Target, a bacterial GNAT family N-acetyltransferase: MIQLARQDQEIEHCFAVMRQLRPHLQADAFVATVRAQMAEGYQLAYLRNGDAIACVAGFRIQRTLVAGKSLYIDDLATDETIRSRGHGAAMMAWLRQLAVAEGCGEIHLDSGVQRHRAHRFYLNRNMDIVAHHFSELLKHD

Starting nanobody (VHH): QVQLVESGGALVQPGGSLRLSCAASGFTLSDAIMRWYRQAPGKEREWVAGMVNEIGYTSYEDSVKGRFTISRDDARNTVYLQMNSLKPEDTAVYYCNVYLKRDYWGQGTQVTVSS

The site was a helical stretch of the target comprising Trp94, Arg96, Gln97, Leu98, Val100, Ala101 and Glu102, with loop residue Gly103 and strand residue Lys69 nearby. All structures and outcomes here were computed, and no affinity was measured. Numbering runs sequentially along each chain, without an antibody scheme.

In the starting nanobody, CDR1's Ile33 and Arg35 lay against target Val100 and Ala101, and framework Trp47 covered target Ala101 through Gly103. From CDR2, Val52 touched target Gln97, Ile55 touched Trp94, and Tyr57 and Ser59 hydrogen-bonded to Glu102. CDR3's Tyr99 met target Val100. All replacements were made in the nanobody.

## Mutant 1: CDR1 and CDR2

Ile33Tyr/Arg35Ile/Gly50Trp/Met51Phe underperformed the starting design by a wide margin in silico, and the complex could not be modelled reliably. All four original residues had been close to target Ala101. Three new aromatic rings may have crowded that spot, though no single replacement could be blamed.

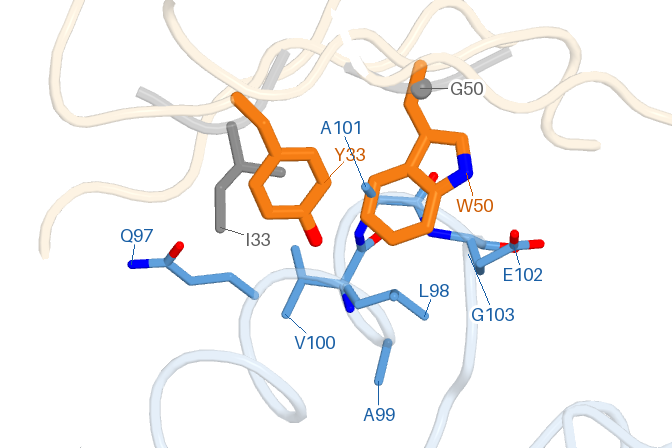
Ile33Tyr and Gly50Trp overlaid on the earlier pose near target Gln97 through Gly103, with old side chains gray, new ones orange and target residues blue. Dashes in these pictures mark polar contacts in a single prediction; a bond that most other predictions lack is treated as absent in the text.

## Mutant 2: positions 33 and 52

Ile33Val/Val52Ala outperformed the starting design in silico and became the best design so far. Val33 kept the CDR1 contacts with target Gln97, Val100 and Ala101, while Ala52 in CDR2 still touched Gln97. Nanobody Ile55 now also reached target Gln97 and Leu98, although Arg35 lost touch with Ala101. Trimming the two side chains may have let CDR2 settle closer to the helix.

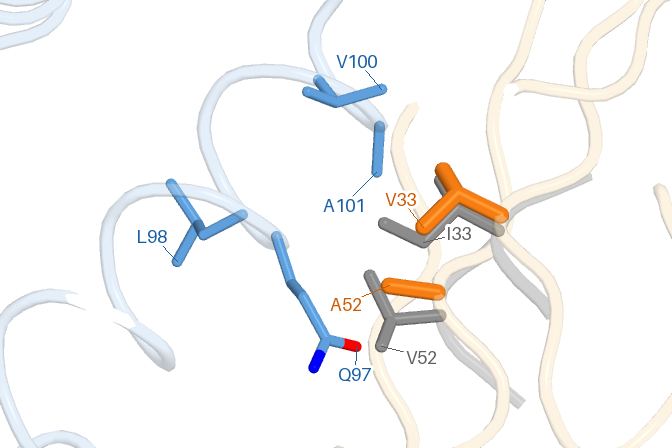
Ile33Val and Val52Ala beside target Gln97, Leu98, Val100 and Ala101.

## Mutant 3: position 35

Arg35Thr was predicted to be very helpful and was carried forward. The arginine had lain against target Val100 and hydrogen-bonded to its backbone. Threonine gave up both interactions and rested against Ala101 instead. A compact residue probably suited this largely nonpolar patch better than a long, charged one that is costly to strip of water.

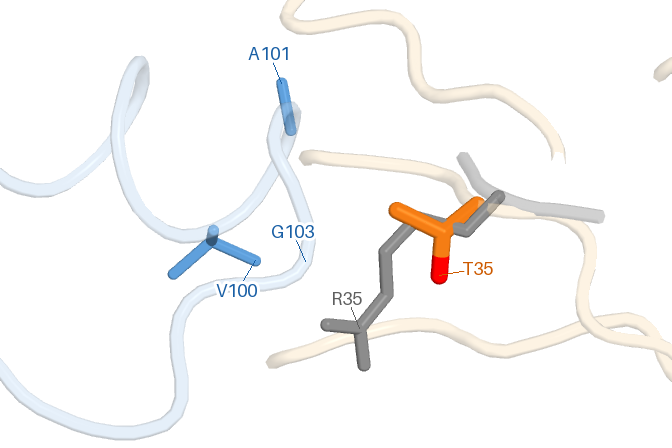
Arg35Thr with target Val100, Ala101 and Gly103.

## Mutant 4: CDR1 and CDR2

Val33Ala/Gly50Asp/Ala52Ile/Glu54Ala was predicted to be very harmful, leaving no dependable model of the complex. It shortened the side chain spanning target Gln97, Val100 and Ala101, put a charge near Ala101 and added bulk beside Gln97. It also removed Glu54, which hydrogen-bonded to target Gln97 in the best design so far. Any of these could have contributed.

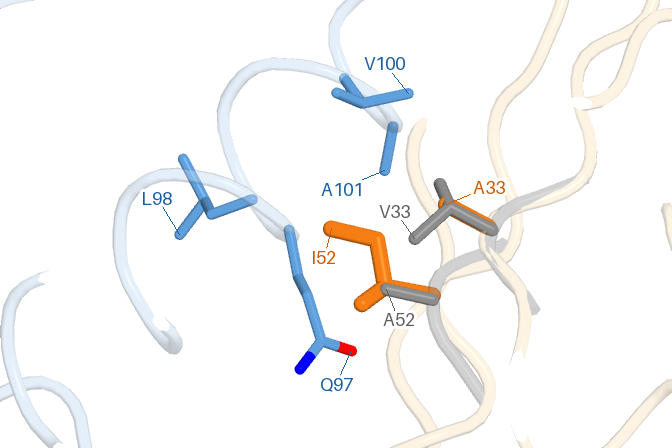
Val33Ala and Ala52Ile superimposed on the earlier pose near target Gln97, Val100 and Ala101.

## Mutant 5: position 50

Gly50Thr fell far below the best design so far in silico, and its placement on the target was uncertain. This CDR2 glycine had only grazed target Ala101, so its value probably lay in the room it left or the backbone shape it allowed. The failure of this lone replacement suggested that changing Gly50 had also hurt mutants 1 and 4.

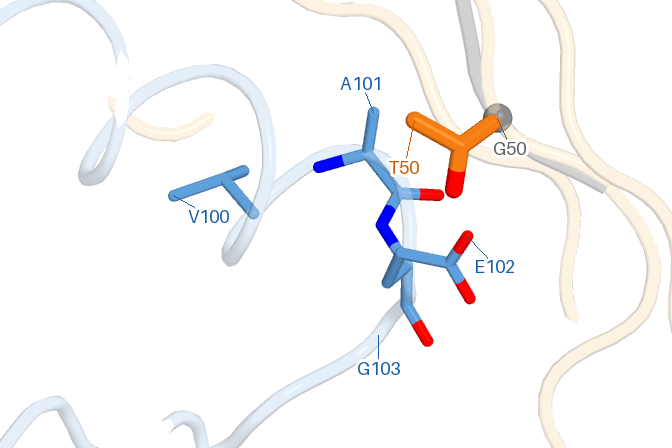
Gly50Thr overlaid on the earlier pose beside target Val100 through Gly103.

## Mutant 6: position 55

Ile55Leu underperformed in silico and was not kept. Both CDR2 side chains touched target Trp94, Gln97 and Leu98, so the contacts did not explain the difference. Isoleucine's branching close to the backbone may have given a better fit.

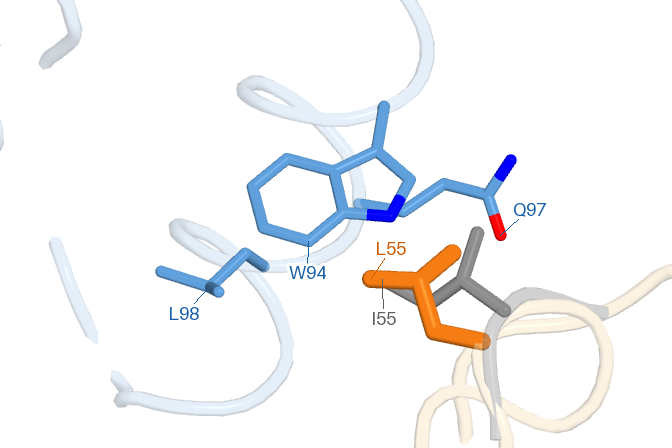
Ile55Leu against target Trp94, Gln97 and Leu98.

## Mutant 7: positions 35 and 55

Thr35Gln/Ile55Leu was predicted to be strongly harmful, and no trustworthy binding arrangement emerged. Leu55 alone had cost less and had preserved the contacts with target Trp94, Gln97 and Leu98. The further loss therefore pointed to Gln35, perhaps too long and polar for threonine's place against target Ala101.

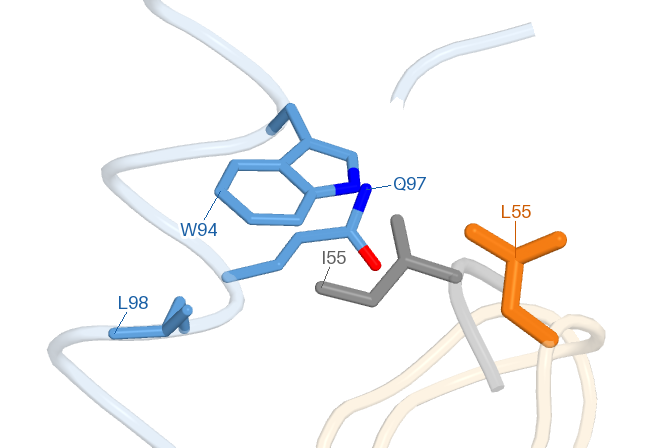
Ile55Leu superimposed on the earlier pose near target Trp94, Gln97 and Leu98.

## Mutant 8: all three CDRs

Thr35Phe/Gly50Ser/Tyr57Lys/Tyr99Thr underperformed severely in silico and could not be placed with confidence. Tyr57 had covered target Leu98, Ala101 and Glu102 while hydrogen-bonding to the last, and Tyr99 had touched Val100. Lysine might pair with a glutamate, but it lacks tyrosine's flat surface. With both rings gone and two residues near Ala101 enlarged, the cause remained unresolved.

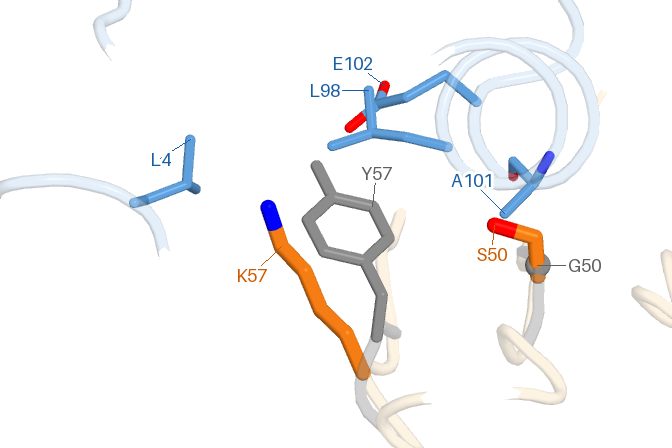
Tyr57Lys and Gly50Ser overlaid on the earlier pose near target Leu98, Ala101 and Glu102.

## Mutant 9: all three CDRs

Met34Ala/Thr58Ile/Tyr99Trp/Leu100Lys outperformed the best design so far in silico and took its place. In CDR3, Trp99 touched target Arg96 as well as Val100, where tyrosine had touched only Val100. Aromatic rings can lie favorably along arginine side chains, but the gain could not be assigned to this contact. The other three positions had no lasting target contact before or after, and might have acted through loop shape.

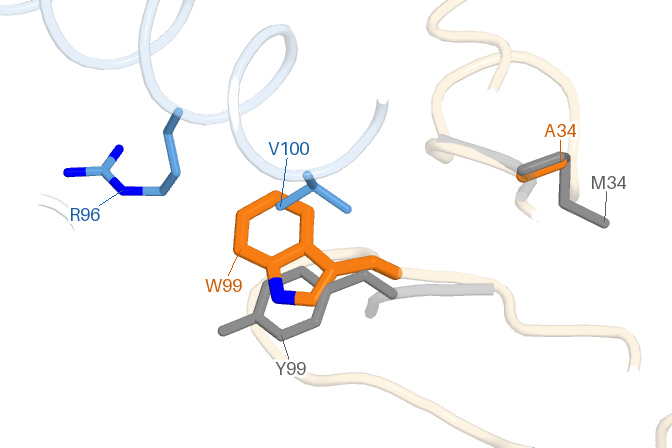
Tyr99Trp and Met34Ala, shown with target Arg96 and Val100.

## Mutant 10: positions 54 and 55

The CDR2 pair Glu54Pro/Ile55Tyr was predicted to be harmful. Proline could not make the glutamate's hydrogen bond and only brushed target Gln97. Tyr55 kept the contact with target Trp94 but lost those with Gln97 and Leu98. Either loss could have accounted for the decline.

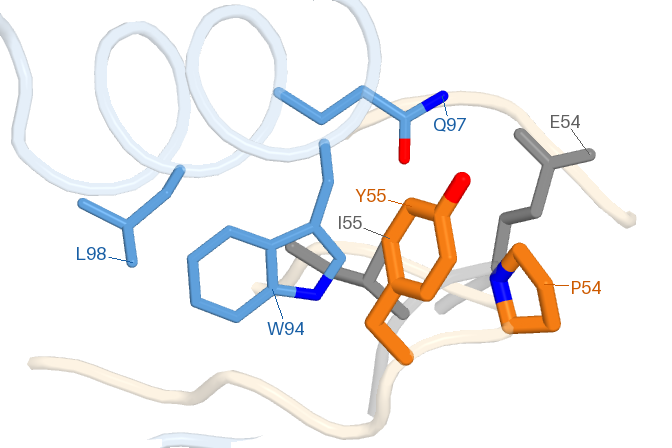
Ile55Tyr and Glu54Pro beside target Trp94, Gln97 and Leu98.

## Mutant 11: positions 33 and 59

In silico, Val33Leu/Ser59Lys greatly underperformed the best design so far. Leu33 still touched target Gln97 and Val100, but no longer Ala101. Lys59 lay against target Glu102 without serine's hydrogen bond, so opposite charges did not yield a salt bridge in the model. Both side chains may have been too long for their places.

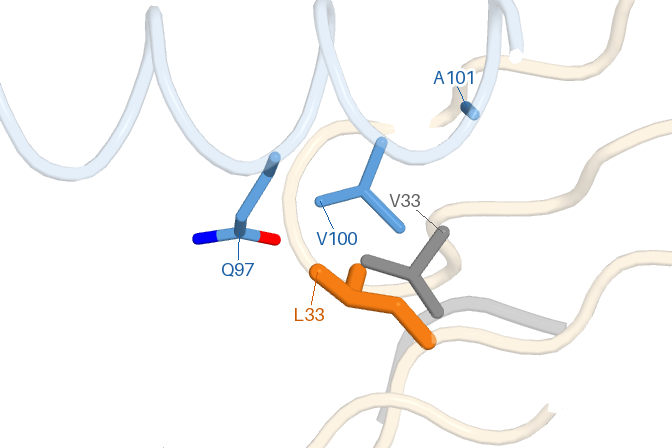
Val33Leu with target Gln97, Val100 and Ala101.

## Mutant 12: CDR1 and CDR2

A large predicted loss followed Val33Ile/Ala52Thr/Ile55Leu/Tyr57Ser, with no reliable model of the interface. The first two replacements roughly restored the bulk that mutant 2 had trimmed near target Gln97, and Leu55 had already been unfavorable alone. Ser57 also removed the ring covering target Leu98, Ala101 and Glu102. These costs may have added up.

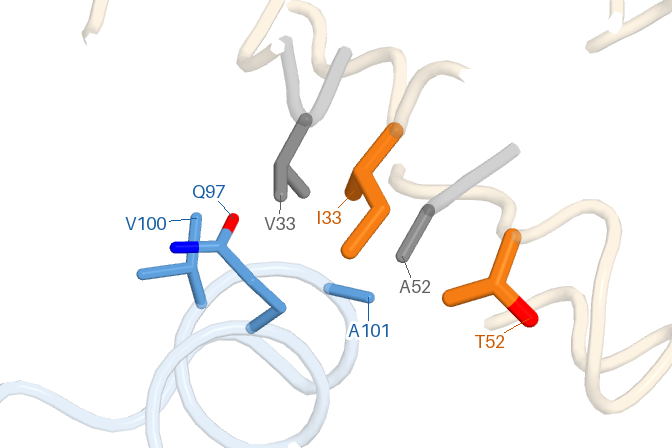
Val33Ile and Ala52Thr near target Gln97, Val100 and Ala101.

## Mutant 13: positions 52 and 59

Ala52Ser/Ser59Glu was predicted to be very harmful. Ser52 formed a hydrogen bond to target Gln97, but nanobody Glu54 lost its own bond to that residue. Glu59 gave up serine's bond to target Glu102 and brought two negative charges together. Repulsion was a plausible cause, though it was not tested alone.

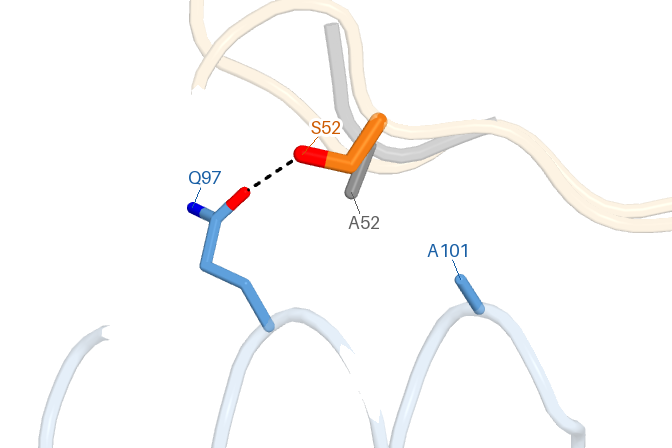
Ala52Ser beside target Gln97 and Ala101.

## Mutant 14: positions 35 and 59

Thr35Arg/Ser59Thr underperformed by a large margin in silico. Arg35 regained its hydrogen bond to the backbone of target Val100 but left Ala101, and nanobody Glu54 lost its bond to target Gln97. Thr59 kept the bond to target Glu102 and added close contact with it and Ala101. Given mutant 3, arginine was the likelier cause, although Thr59 was not cleared.

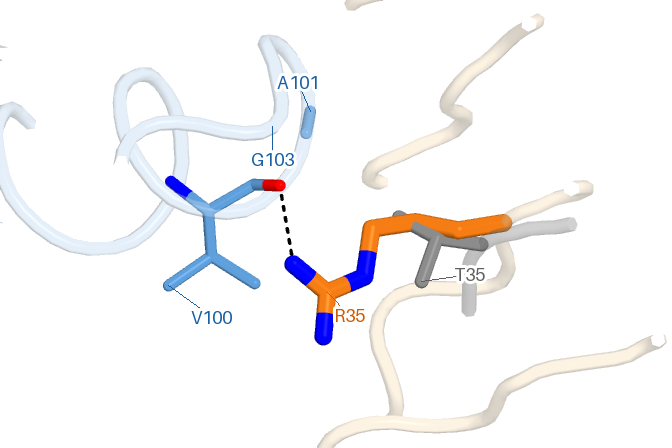
Thr35Arg with target Val100, Ala101 and Gly103.

## Mutant 15: positions 29 and 99

Leu29Ile/Trp99Tyr was predicted to be harmless but no improvement, so the best design so far stood. CDR1 position 29 had no persistent target contact with either residue. Tyr99 now touched both target Arg96 and Val100, just as tryptophan had. Either ring apparently served, which weakened the case that tryptophan itself had driven mutant 9's gain.

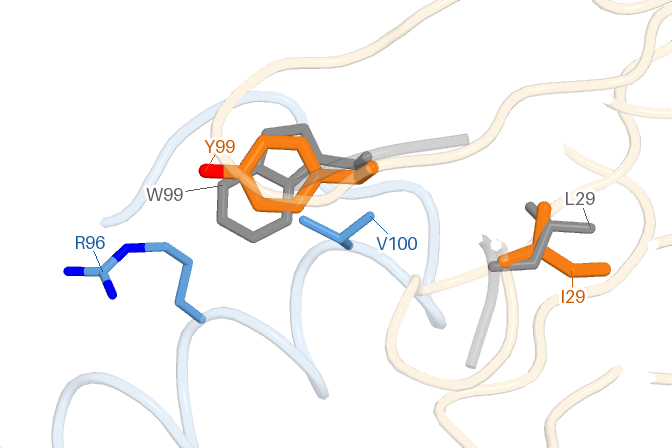
Trp99Tyr and Leu29Ile, shown with target Arg96 and Val100.

## Mutant 16: position 33

Val33Met underperformed the best design so far in silico. Like leucine in mutant 11, methionine retained target Gln97 and Val100 but missed Ala101. Valine and the original isoleucine had reached all three, suggesting that a branch next to the backbone helped fill this spot.

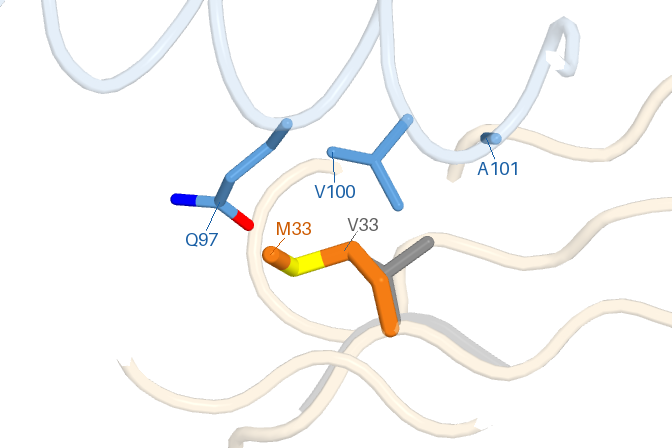
Val33Met against target Gln97, Val100 and Ala101.

## What the predictions favored

The best design overall was mutant 9, carrying Ile33Val/Met34Ala/Arg35Thr/Val52Ala/Thr58Ile/Tyr99Trp/Leu100Lys. It far outperformed the start in silico, and its interface was modelled with confidence.

Final nanobody: QVQLVESGGALVQPGGSLRLSCAASGFTLSDAVATWYRQAPGKEREWVAGMANEIGYISYEDSVKGRFTISRDDARNTVYLQMNSLKPEDTAVYYCNVWKKRDYWGQGTQVTVSS

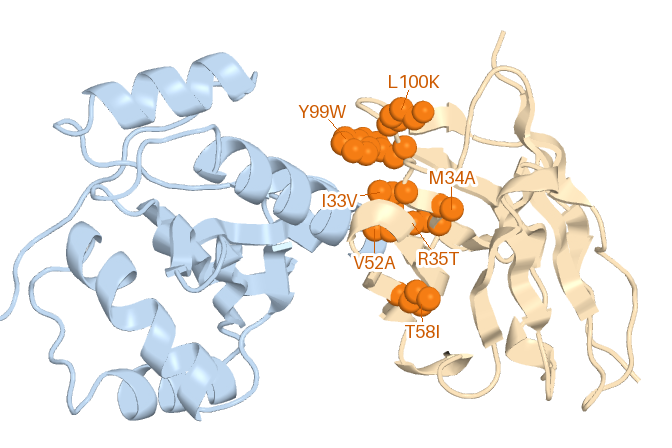
The whole final complex, with the target pale blue, the nanobody pale orange and side chains that differ from the start as orange spheres.

The predictions favored compact nanobody residues facing target Gln97, Val100 and Ala101: valine at 33, threonine at 35, glycine at 50 and alanine at 52. The evidence was most direct for Thr35 and Gly50, while Ala52 was only ever tested alongside other replacements.

Larger hydrophobic residues surrounded this center. Nanobody Ile55 met target Trp94, Gln97 and Leu98, Tyr57 covered Leu98, Ala101 and Glu102, and either tryptophan or tyrosine at 99 met Arg96 and Val100. Framework Trp47, never varied, lay over target Ala101 through Gly103 and hydrogen-bonded to the Ala101 backbone. The other hydrogen bonds ran from nanobody Glu54 to target Gln97, and from Tyr57 and Ser59 to target Glu102.

The predictions argued against long side chains at 33 and 35, a side chain at 50, and leucine at 55. Less directly, they also disfavored either charge at 59 and loss of the ring at 57. A close fit around target Ala101 appeared to matter more than an extra hydrogen bond.